# Mutations in a nanobody directed against a Spirosoma WYL domain-containing protein

Target, a WYL domain-containing protein from Spirosoma: MMENSTLQKSLFFTIESAILDQRVIQINVQGAWRTLEPYQLGLSRQGSRKLTLYGYCRDRACVSRTNSRWQFFEIDQISRIELTTYSFLPHVSYSEQADLLHPVFFWVPTSVKACK

Starting nanobody (VHH): QVQLQESGGGLVQAGGSLRLSCAASGSTGDPLYMGWYRQAPGKEREFVAGIGPGGATHYADSVKGRFTISRDNDTVYLQMNSLKPEDTAVYYCAALFLRNTPPPSFIDYWGQGTQVTVSS

In silico complex, binder last:
Amino acid sequence: MMENSTLQKSLFFTIESAILDQRVIQINVQGAWRTLEPYQLGLSRQGSRKLTLYGYCRDRACVSRTNSRWQFFEIDQISRIELTTYSFLPHVSYSEQADLLHPVFFWVPTSVKACK
Amino acid sequence: QVQLQESGGGLVQAGGSLRLSCAASGSTGDPLYMGWYRQAPGKEREFVAGIGPGGATHYADSVKGRFTISRDNDTVYLQMNSLKPEDTAVYYCAALFLRNTPPPSFIDYWGQGTQVTVSS
Repeated sequence: MMENSTLQKSLFFTIESAILDQRVIQINVQGAWRTLEPYQLGLSRQGSRKLTLYGYCRDRACVSRTNSRWQFFEIDQISRIELTTYSFLPHVSYSEQADLLHPVFFWVPTSVKACK
Repeated sequence: QVQLQESGGGLVQAGGSLRLSCAASGSTGDPLYMGWYRQAPGKEREFVAGIGPGGATHYADSVKGRFTISRDNDTVYLQMNSLKPEDTAVYYCAALFLRNTPPPSFIDYWGQGTQVTVSS
């Protein structure tokens, strides 16, 4: 429903900032709020090449049968975003060389010494 | 229709320097992202360096400290110092725009590439 360029630019800027500063975000996807550590922003490898956010979902509801909290969110499915006051350190299971998005534009490096 | 044009490639001895340029034309707005990627023979295209809308830069580990991305208006640059034979590749410029379509959509554009060859 909110299909203007202002929302899309705001999503891009906020996600870029959150990835680079390692800040926890909240996103609304299809009416459901998710609390997320954002790790990568890039294009999906599949045919549509959608701008896609890869992140670690902190919500209890994210646990699946595979016990994986790693999630992909297409940016055009996000209706709202909020930065939180919380920061994160890279999760031990994170690998920045995962070949999941191509190209990747921004990512959290695995060798970050300090986190804000 | 956005068009990207790379320049500055060539042959250089190991330890040398090159400066790549990429000019974007035909745009009705600023790109959200511009970046450099490279592809060596028999390998997949890999990220080299990128610059976001606020000027924040990001580099592949293999080039940190040797390469510098910068932007001047509608042109993005890659200063490549201390070049190694492993840097030999075709270097591609990429830009990401937000297209004013109903609904708005993200679209990436790529240049034709410029050859960089580093001899030992």

Residues were numbered sequentially along each chain, not by an antibody scheme. All structures, and all judgments of whether binding rose, fell or held steady, were computed rather than measured.

The site spanned a target helix bearing Gln8, Lys9, Phe12 and Phe13, strands bearing Leu43, Leu51, Phe105, Phe106 and Trp107, and neighbouring loops. All three nanobody CDRs and part of the framework contacted it. Each mutant was built from and compared with the reference, the best design so far, initially the starting nanobody. Mutations always refer to the binder.

## 1. Leu32 and Phe106

Leucine 32 was changed to alanine and phenylalanine 106 to tyrosine. The leucine had rested on target Phe12 and Phe13, the phenylalanine on target Gln8, Phe12 and Leu51. The pair was predicted to weaken the interaction greatly. The tyrosine kept its packing and added a hydrogen bond to the target Gln8 backbone, but the alanine only grazed target Phe12, suggesting a loss of hydrophobic cover.

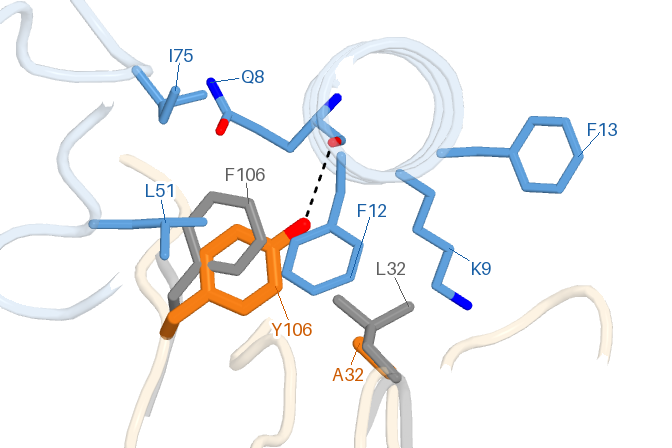
Leucine 32 to alanine and phenylalanine 106 to tyrosine (old side chains gray, new orange) beside target Gln8, Phe12 and Phe13 (blue). Here and below, any dashes link polar atoms that lie close in one sampled model; the text follows the consensus of the predictions, so the two can differ.

## 2. Leu96 and Asp108

In CDR3, leucine 96, against target Phe12 and Phe105, became valine. Aspartate 108, which touched target Leu43 and formed a salt bridge with target Arg49, became glutamate. Modelling placed the mutant far below the reference. No reliable pose emerged. Both mutations preserved chemical character, so side-chain length may have mattered.

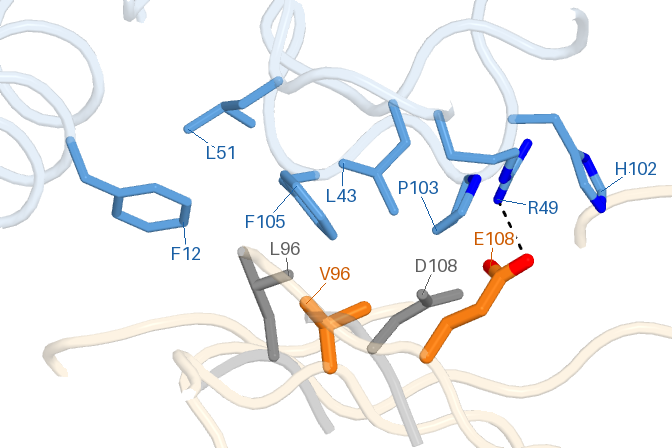
Leucine 96 to valine and aspartate 108 to glutamate near target Phe12, Arg49 and Phe105.

## 3. Leu96, Phe106 and Asp108

This mutant combined leucine 96 to threonine, phenylalanine 106 to tyrosine and aspartate 108 to glutamate, at positions facing target Phe12, Leu51 and Arg49, respectively. The computed effect on binding was strongly detrimental. The pose was uncertain, though a short, polar threonine would plausibly suit an aromatic patch poorly.

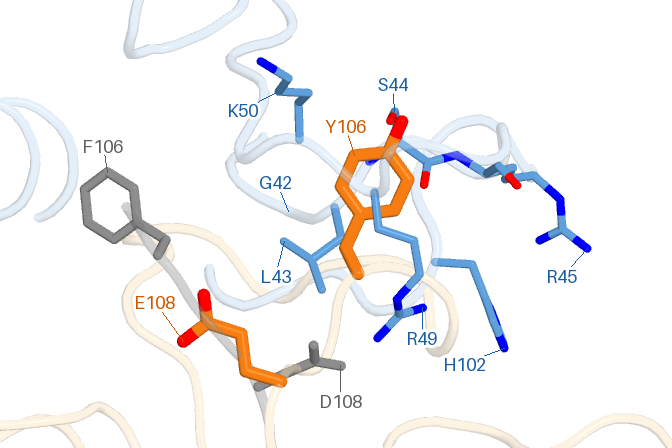
Phenylalanine 106 to tyrosine and aspartate 108 to glutamate, laid onto the reference pose near target Leu43 and Arg49.

## 4. Tyr59, Pro103 and Pro104

Tyrosine 59 was changed to phenylalanine, proline 103 to phenylalanine and proline 104 to glycine. The first had grazed target Trp107, the second had no stable partner, and the third lay on target Glu3, Asn4 and Ser5. Predicted binding was essentially unchanged, and the reference was retained. The backbone at 103 hydrogen-bonded to target Lys50, and binder Ser105 to target Asp76, perhaps offsetting the lost proline packing.

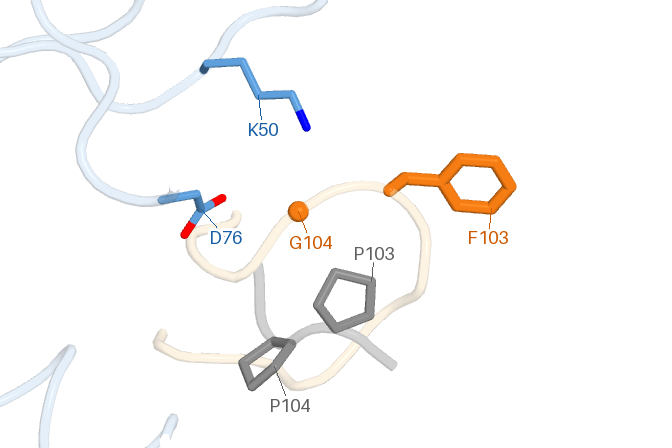
Proline 103 to phenylalanine and proline 104 to glycine near target Lys50 and Asp76, with the reference laid onto the new pose.

## 5. Gly52, His58, Pro103 and Asp108

The mutations were glycine 52 to asparagine, histidine 58 to methionine, proline 103 to tyrosine and aspartate 108 to tryptophan. The glycine had skirted target Glu16 and Phe106, the histidine had packed on target Phe106 and hydrogen-bonded to target Trp107, and the aspartate had paired with target Arg49. The mutant ranked far below the reference in predicted binding. It adopted a different pose without that salt bridge, obscuring the individual effects.

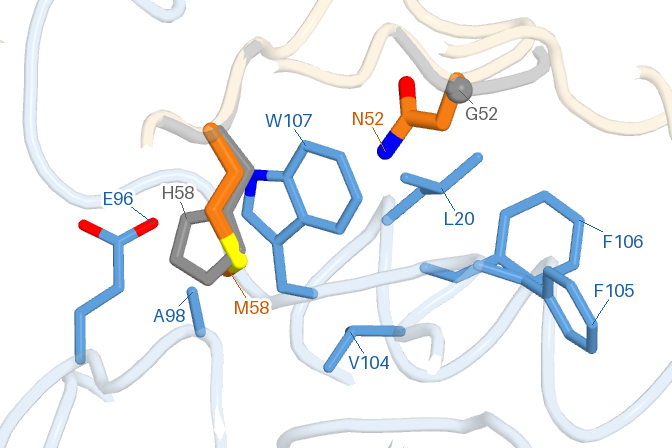
Histidine 58 to methionine and glycine 52 to asparagine near target Phe106 and Trp107, with the reference laid onto the new pose.

## 6. His58 and Leu96

Histidine 58, beside target Phe106 and Trp107, became leucine, and leucine 96, on target Phe12 and Phe105, became valine. The modelled effect was highly unfavorable. No dependable pose was found. The valine, shared with mutant 2, may have been too short for its aromatic partners.

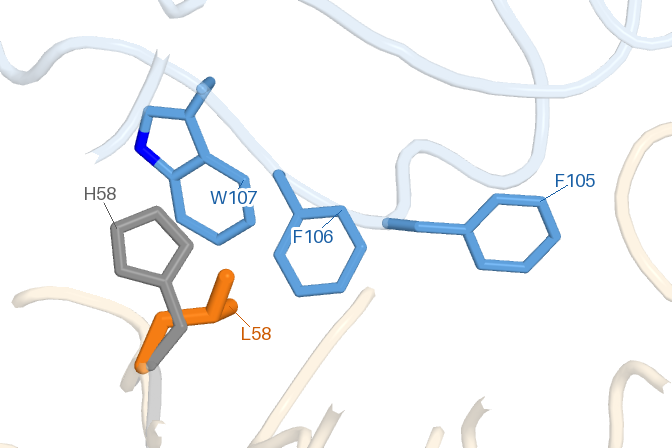
Histidine 58 to leucine, laid onto the reference pose beside target Phe106 and Trp107.

## 7. Tyr33 and Gly54

Tyrosine 33, which lay against target Phe105 and Phe106, was changed to tryptophan, and glycine 54, without a steady partner, to threonine. The pair was predicted to strengthen the interaction and became the reference. The tryptophan kept both aromatic contacts and hydrogen-bonded to the target Phe105 backbone, while the threonine merely brushed target Glu16. The indole, a broad ring with a hydrogen-bond donor, was the likelier contributor, although it was not tested alone.

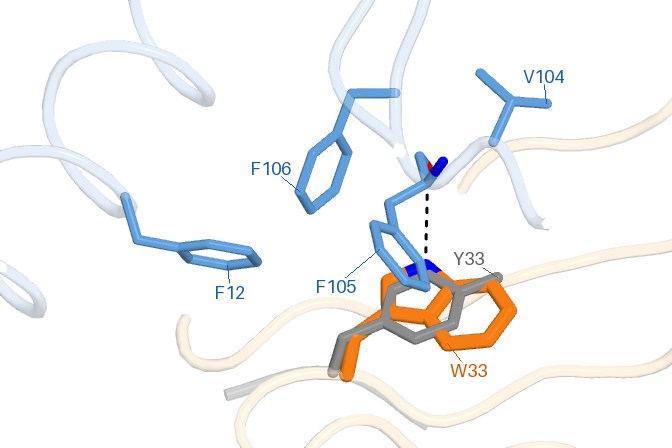
Tyrosine 33 to tryptophan beside target Phe105 and Phe106.

## 8. Ala56 and His58

Alanine 56, at the edge of target Glu16 and Leu20, became leucine, and histidine 58, on target Trp107, became glutamate. Computation put this mutant well below the reference. Its pose was unresolved. Added bulk, or a negative charge near target Glu16 and the aromatic strand, could have been responsible.

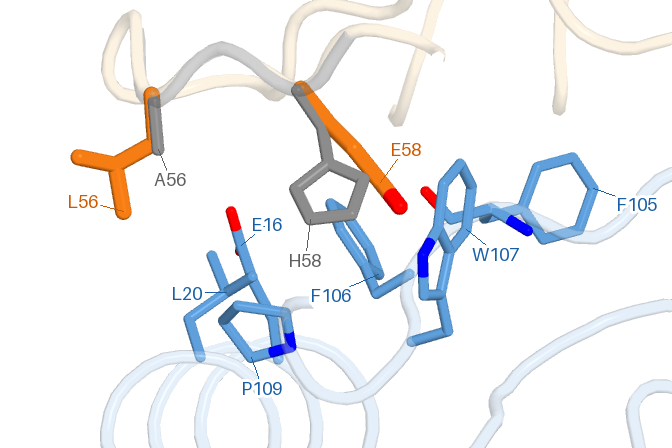
Alanine 56 to leucine and histidine 58 to glutamate, laid onto the reference pose near target Glu16, Leu20 and Trp107.

## 9. Leu98 and Pro104

Leucine 98, which covered target Ser5, Gln8 and Lys9, was changed to serine, and proline 104, on target Asn4, to arginine. The predicted effect was severely detrimental. The serine held no stable contact and the arginine only skimmed target Asn4, Gln8 and Asp76, so the helix packing apparently went unreplaced.

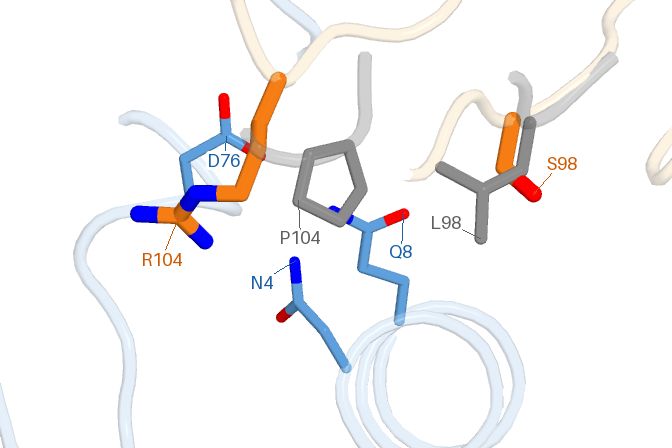
Leucine 98 to serine and proline 104 to arginine near target Asn4, Gln8 and Asp76, with the reference laid onto the new pose.

## 10. Tyr59, Leu98 and Pro104

Tyrosine 59, barely reaching target Trp107, became tryptophan. Leucine 98 and proline 104, both near the start of the target helix, became glutamate and leucine, respectively. The modelled interaction was much weaker. The glutamate formed a salt bridge with target Lys9 but left target Ser5 and Gln8, which the new leucine touched, and the tryptophan had no steady partner. An exposed ion pair may have been a poor trade for nonpolar packing.

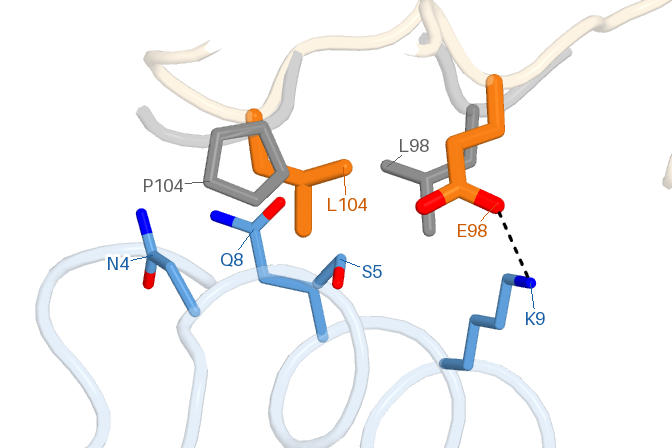
Leucine 98 to glutamate and proline 104 to leucine beside target Ser5, Gln8 and Lys9.

## 11. Leu32, Phe106 and Asp108

The mutations were leucine 32 to valine, phenylalanine 106 to glycine and aspartate 108 to threonine. These residues had contacted target Phe12, target Gln8 and Leu51, and target Leu43 and Arg49, respectively. The calculation placed the mutant far beneath the reference. The valine still reached target Phe12, but the ring packing and salt bridge were gone, a likely explanation.

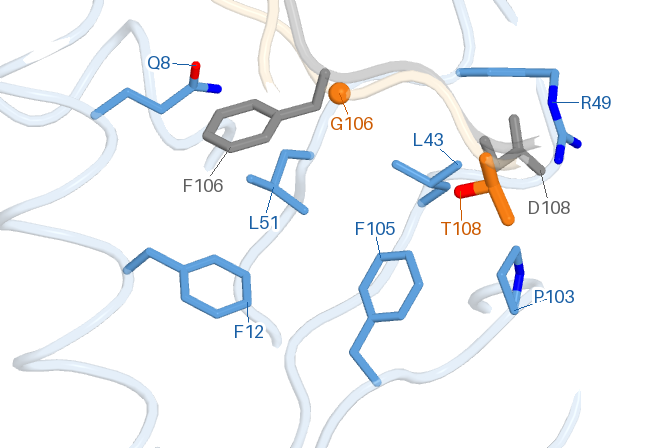
Phenylalanine 106 to glycine and aspartate 108 to threonine near target Gln8, Arg49 and Leu51.

## 12. Trp33 and His58

Tryptophan 33, on target Phe105 and Phe106, was changed to serine, and histidine 58, on target Trp107, to tyrosine. The computed effect was strongly adverse. No credible pose was obtained, but serine could hardly have replaced the indole's broad surface.

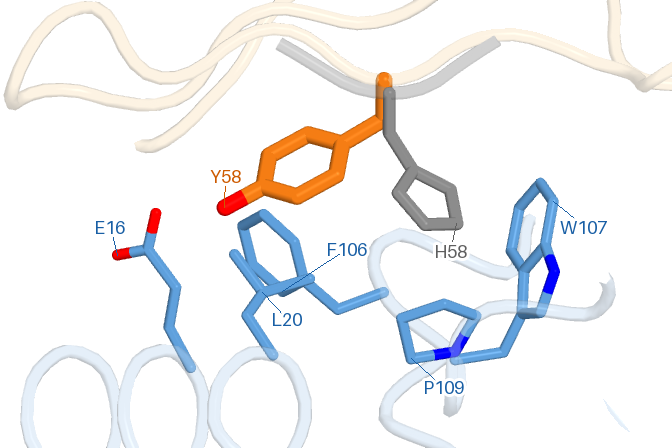
Histidine 58 to tyrosine, laid onto the reference pose near target Phe106 and Trp107.

## 13. Gly52 and Leu96

Glycine 52, close to target Glu16 and Phe106, became phenylalanine, and leucine 96, on target Phe12 and Phe105, became asparagine. These mutations were expected to weaken binding greatly. The pose was undetermined. Crowding at 52 and a polar amide among aromatic rings were both plausible causes.

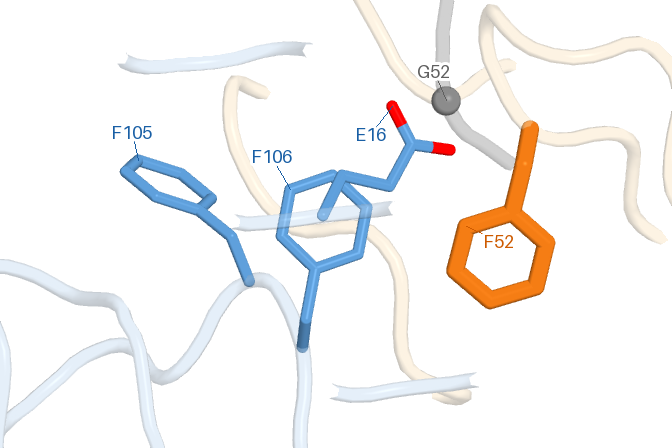
Glycine 52 to phenylalanine near target Glu16, Phe105 and Phe106.

## 14. Phe106 and Asp108

Phenylalanine 106, against target Gln8 and Leu51, was changed to leucine, and aspartate 108, paired with target Arg49, to tryptophan. The mutant fell far below the reference in the modelling. The leucine retained only target Leu51. The tryptophan lay on target Leu43, Pro103 and Phe105, but binder Trp110 lost target Pro103. Hydrophobic bulk apparently did not compensate for the lost packing and charge pair.

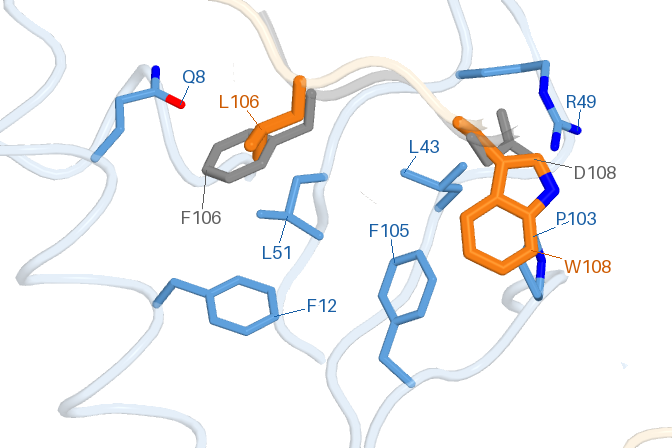
Phenylalanine 106 to leucine and aspartate 108 to tryptophan near target Leu43, Arg49, Leu51 and Phe105.

## 15. Gly29, His58, Pro104 and Phe106

This mutant combined glycine 29 to leucine, histidine 58 to methionine, proline 104 to serine and phenylalanine 106 to tyrosine. The glycine had no steady contact, and the others touched target Trp107, Asn4, and Gln8 with Leu51, respectively. The predicted effect was favorable, and the mutant became the reference.

The methionine spanned target Leu20, Phe106 and Trp107, and the serine hydrogen-bonded to target Asp76. The tyrosine bonded to the side chain and backbone of target Gln8 and reached target Ile75, while the leucine stayed clear. Binder Thr54 gained a hydrogen bond to target Glu16, although binder Trp33 lost its backbone bond. Added polar contacts with preserved packing probably helped, but no mutation was isolated.

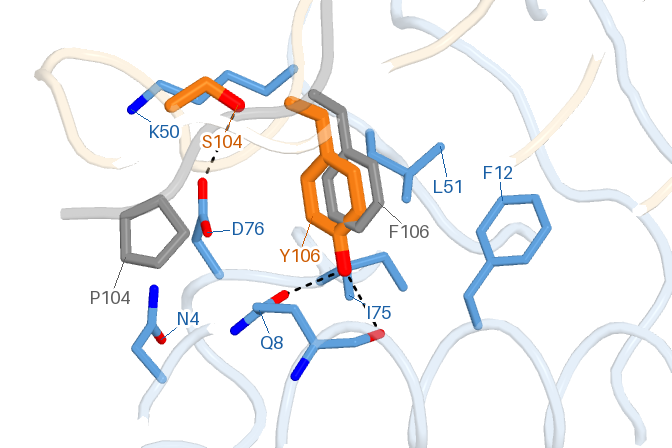
Phenylalanine 106 to tyrosine and proline 104 to serine beside target Gln8, Leu51, Ile75 and Asp76.

## 16. Leu96 and Leu98

Leucine 96, on target Phe12 and Phe105, and leucine 98, on target Ser5, Gln8 and Lys9, both became phenylalanine. The predicted interaction weakened sharply. Both rings reached additional residues, including target Leu51, but binder Ser104 and Ser105 each lost a hydrogen bond to target Asp76. The extra bulk may have displaced CDR3.

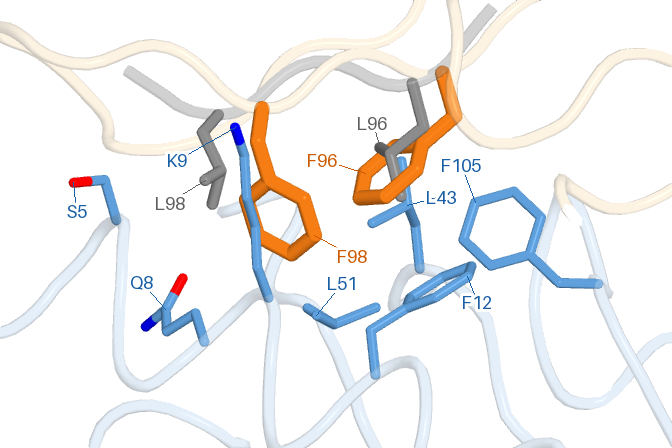
Leucines 96 and 98 to phenylalanine near target Gln8, Phe12, Leu51 and Phe105.

## 17. Gly52, Ala56 and Pro102

Glycine 52 and alanine 56, both just touching target Glu16, were changed to serine, and proline 102, with no stable partner, to glycine. Modelling placed the mutant above the reference, which it replaced. Both serines hydrogen-bonded to target Glu16, joining binder Thr54, while the new glycine made no steady contact. Small hydroxyl donors probably satisfied the carboxylate without crowding it.

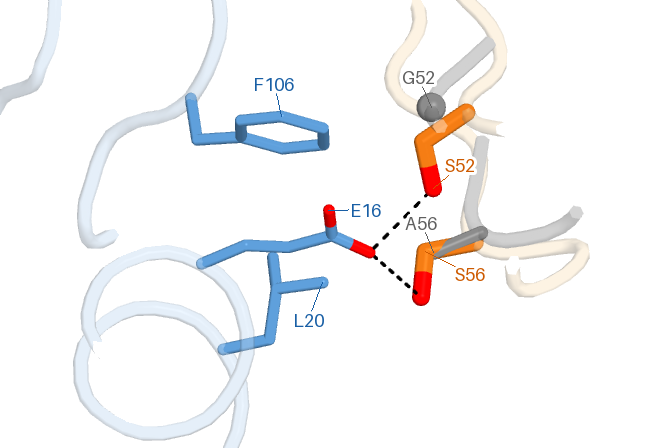
Glycine 52 and alanine 56 to serine around target Glu16, near Leu20 and Phe106.

## 18. Thr54, Pro103, Ser104 and Tyr106

The mutations were threonine 54 to valine, proline 103 to valine, serine 104 to isoleucine and tyrosine 106 to histidine. These residues had hydrogen-bonded to target Glu16, Lys50 (through the proline backbone), Asp76 and Gln8, respectively. The computed effect was very unfavorable. No trustworthy pose remained, possibly because several hydroxyl groups were removed together.

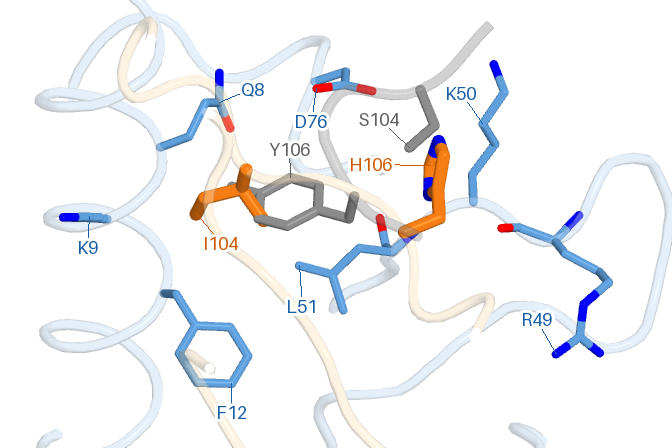
Serine 104 to isoleucine and tyrosine 106 to histidine, laid onto the reference pose near target Gln8 and Asp76.

## 19. Trp33, Met58, Leu98 and Tyr106

Tryptophan 33 was changed to tyrosine, methionine 58 to arginine, leucine 98 to phenylalanine and tyrosine 106 to phenylalanine. The first two had shared target Phe106, the leucine lay on target Ser5 and Lys9, and the tyrosine bonded to target Gln8. Binding was predicted to be much weaker. Positions 33 and 58 both left target Phe106, although the arginine bonded to the target Trp107 backbone. Position 98 kept its packing, but hydrogen bonds from 106 to target Gln8, and from 54 and 56 to target Glu16, disappeared. The losses probably accumulated.

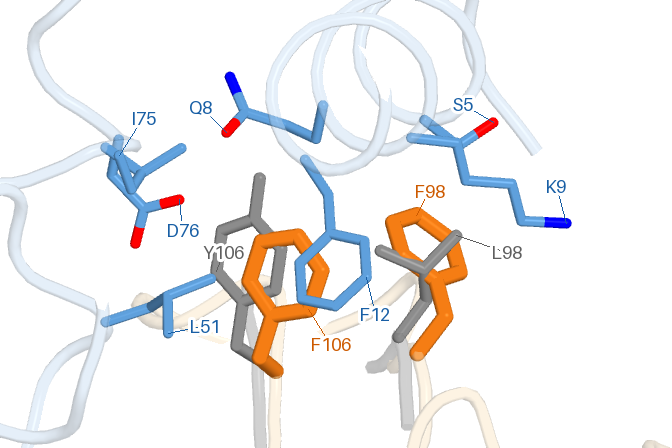
Tyrosine 106 and leucine 98 to phenylalanine near target Gln8, Lys9, Phe12 and Leu51.

## The resulting design and the target's preferences

Mutant 17, which also carried the mutations of mutants 7 and 15, was the best overall. It had a confidently modelled interface and far better predicted binding than the starting nanobody.

Its sequence: QVQLQESGGGLVQAGGSLRLSCAASGSTLDPLWMGWYRQAPGKEREFVAGISPTGSTMYADSVKGRFTISRDNDTVYLQMNSLKPEDTAVYYCAALFLRNTGPSSYIDYWGQGTQVTVSS

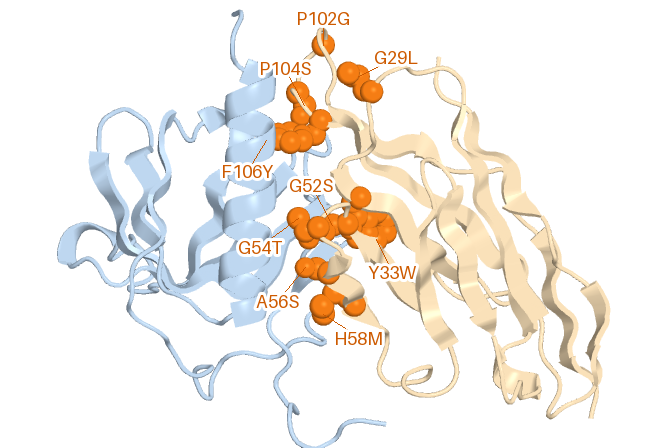
The final complex, with the target pale blue, the binder pale orange and side chains differing from the start as orange spheres.

The predictions favored a hydrophobic core, with binder Leu32 and Leu96 on target Phe12, and binder Trp33 and Met58 along target Phe105 to Trp107. Binder Leu98 covered the helix, and binder Tyr106 combined ring packing with hydrogen bonds to target Gln8. Around this core they favored small hydroxyl side chains, at binder 52, 54 and 56 for target Glu16 and at 104 and 105 for target Asp76, and aspartate at 108 for target Arg49.

They disfavored mutants that shortened Leu32, replaced Leu96, Leu98 or Asp108, removed the ring at 33 or 106, or put larger residues at 52 or 56. Because mutations were always combined, these preferences remained inferences, and Met58 and Tyr106 each appeared in both improved and poorer mutants.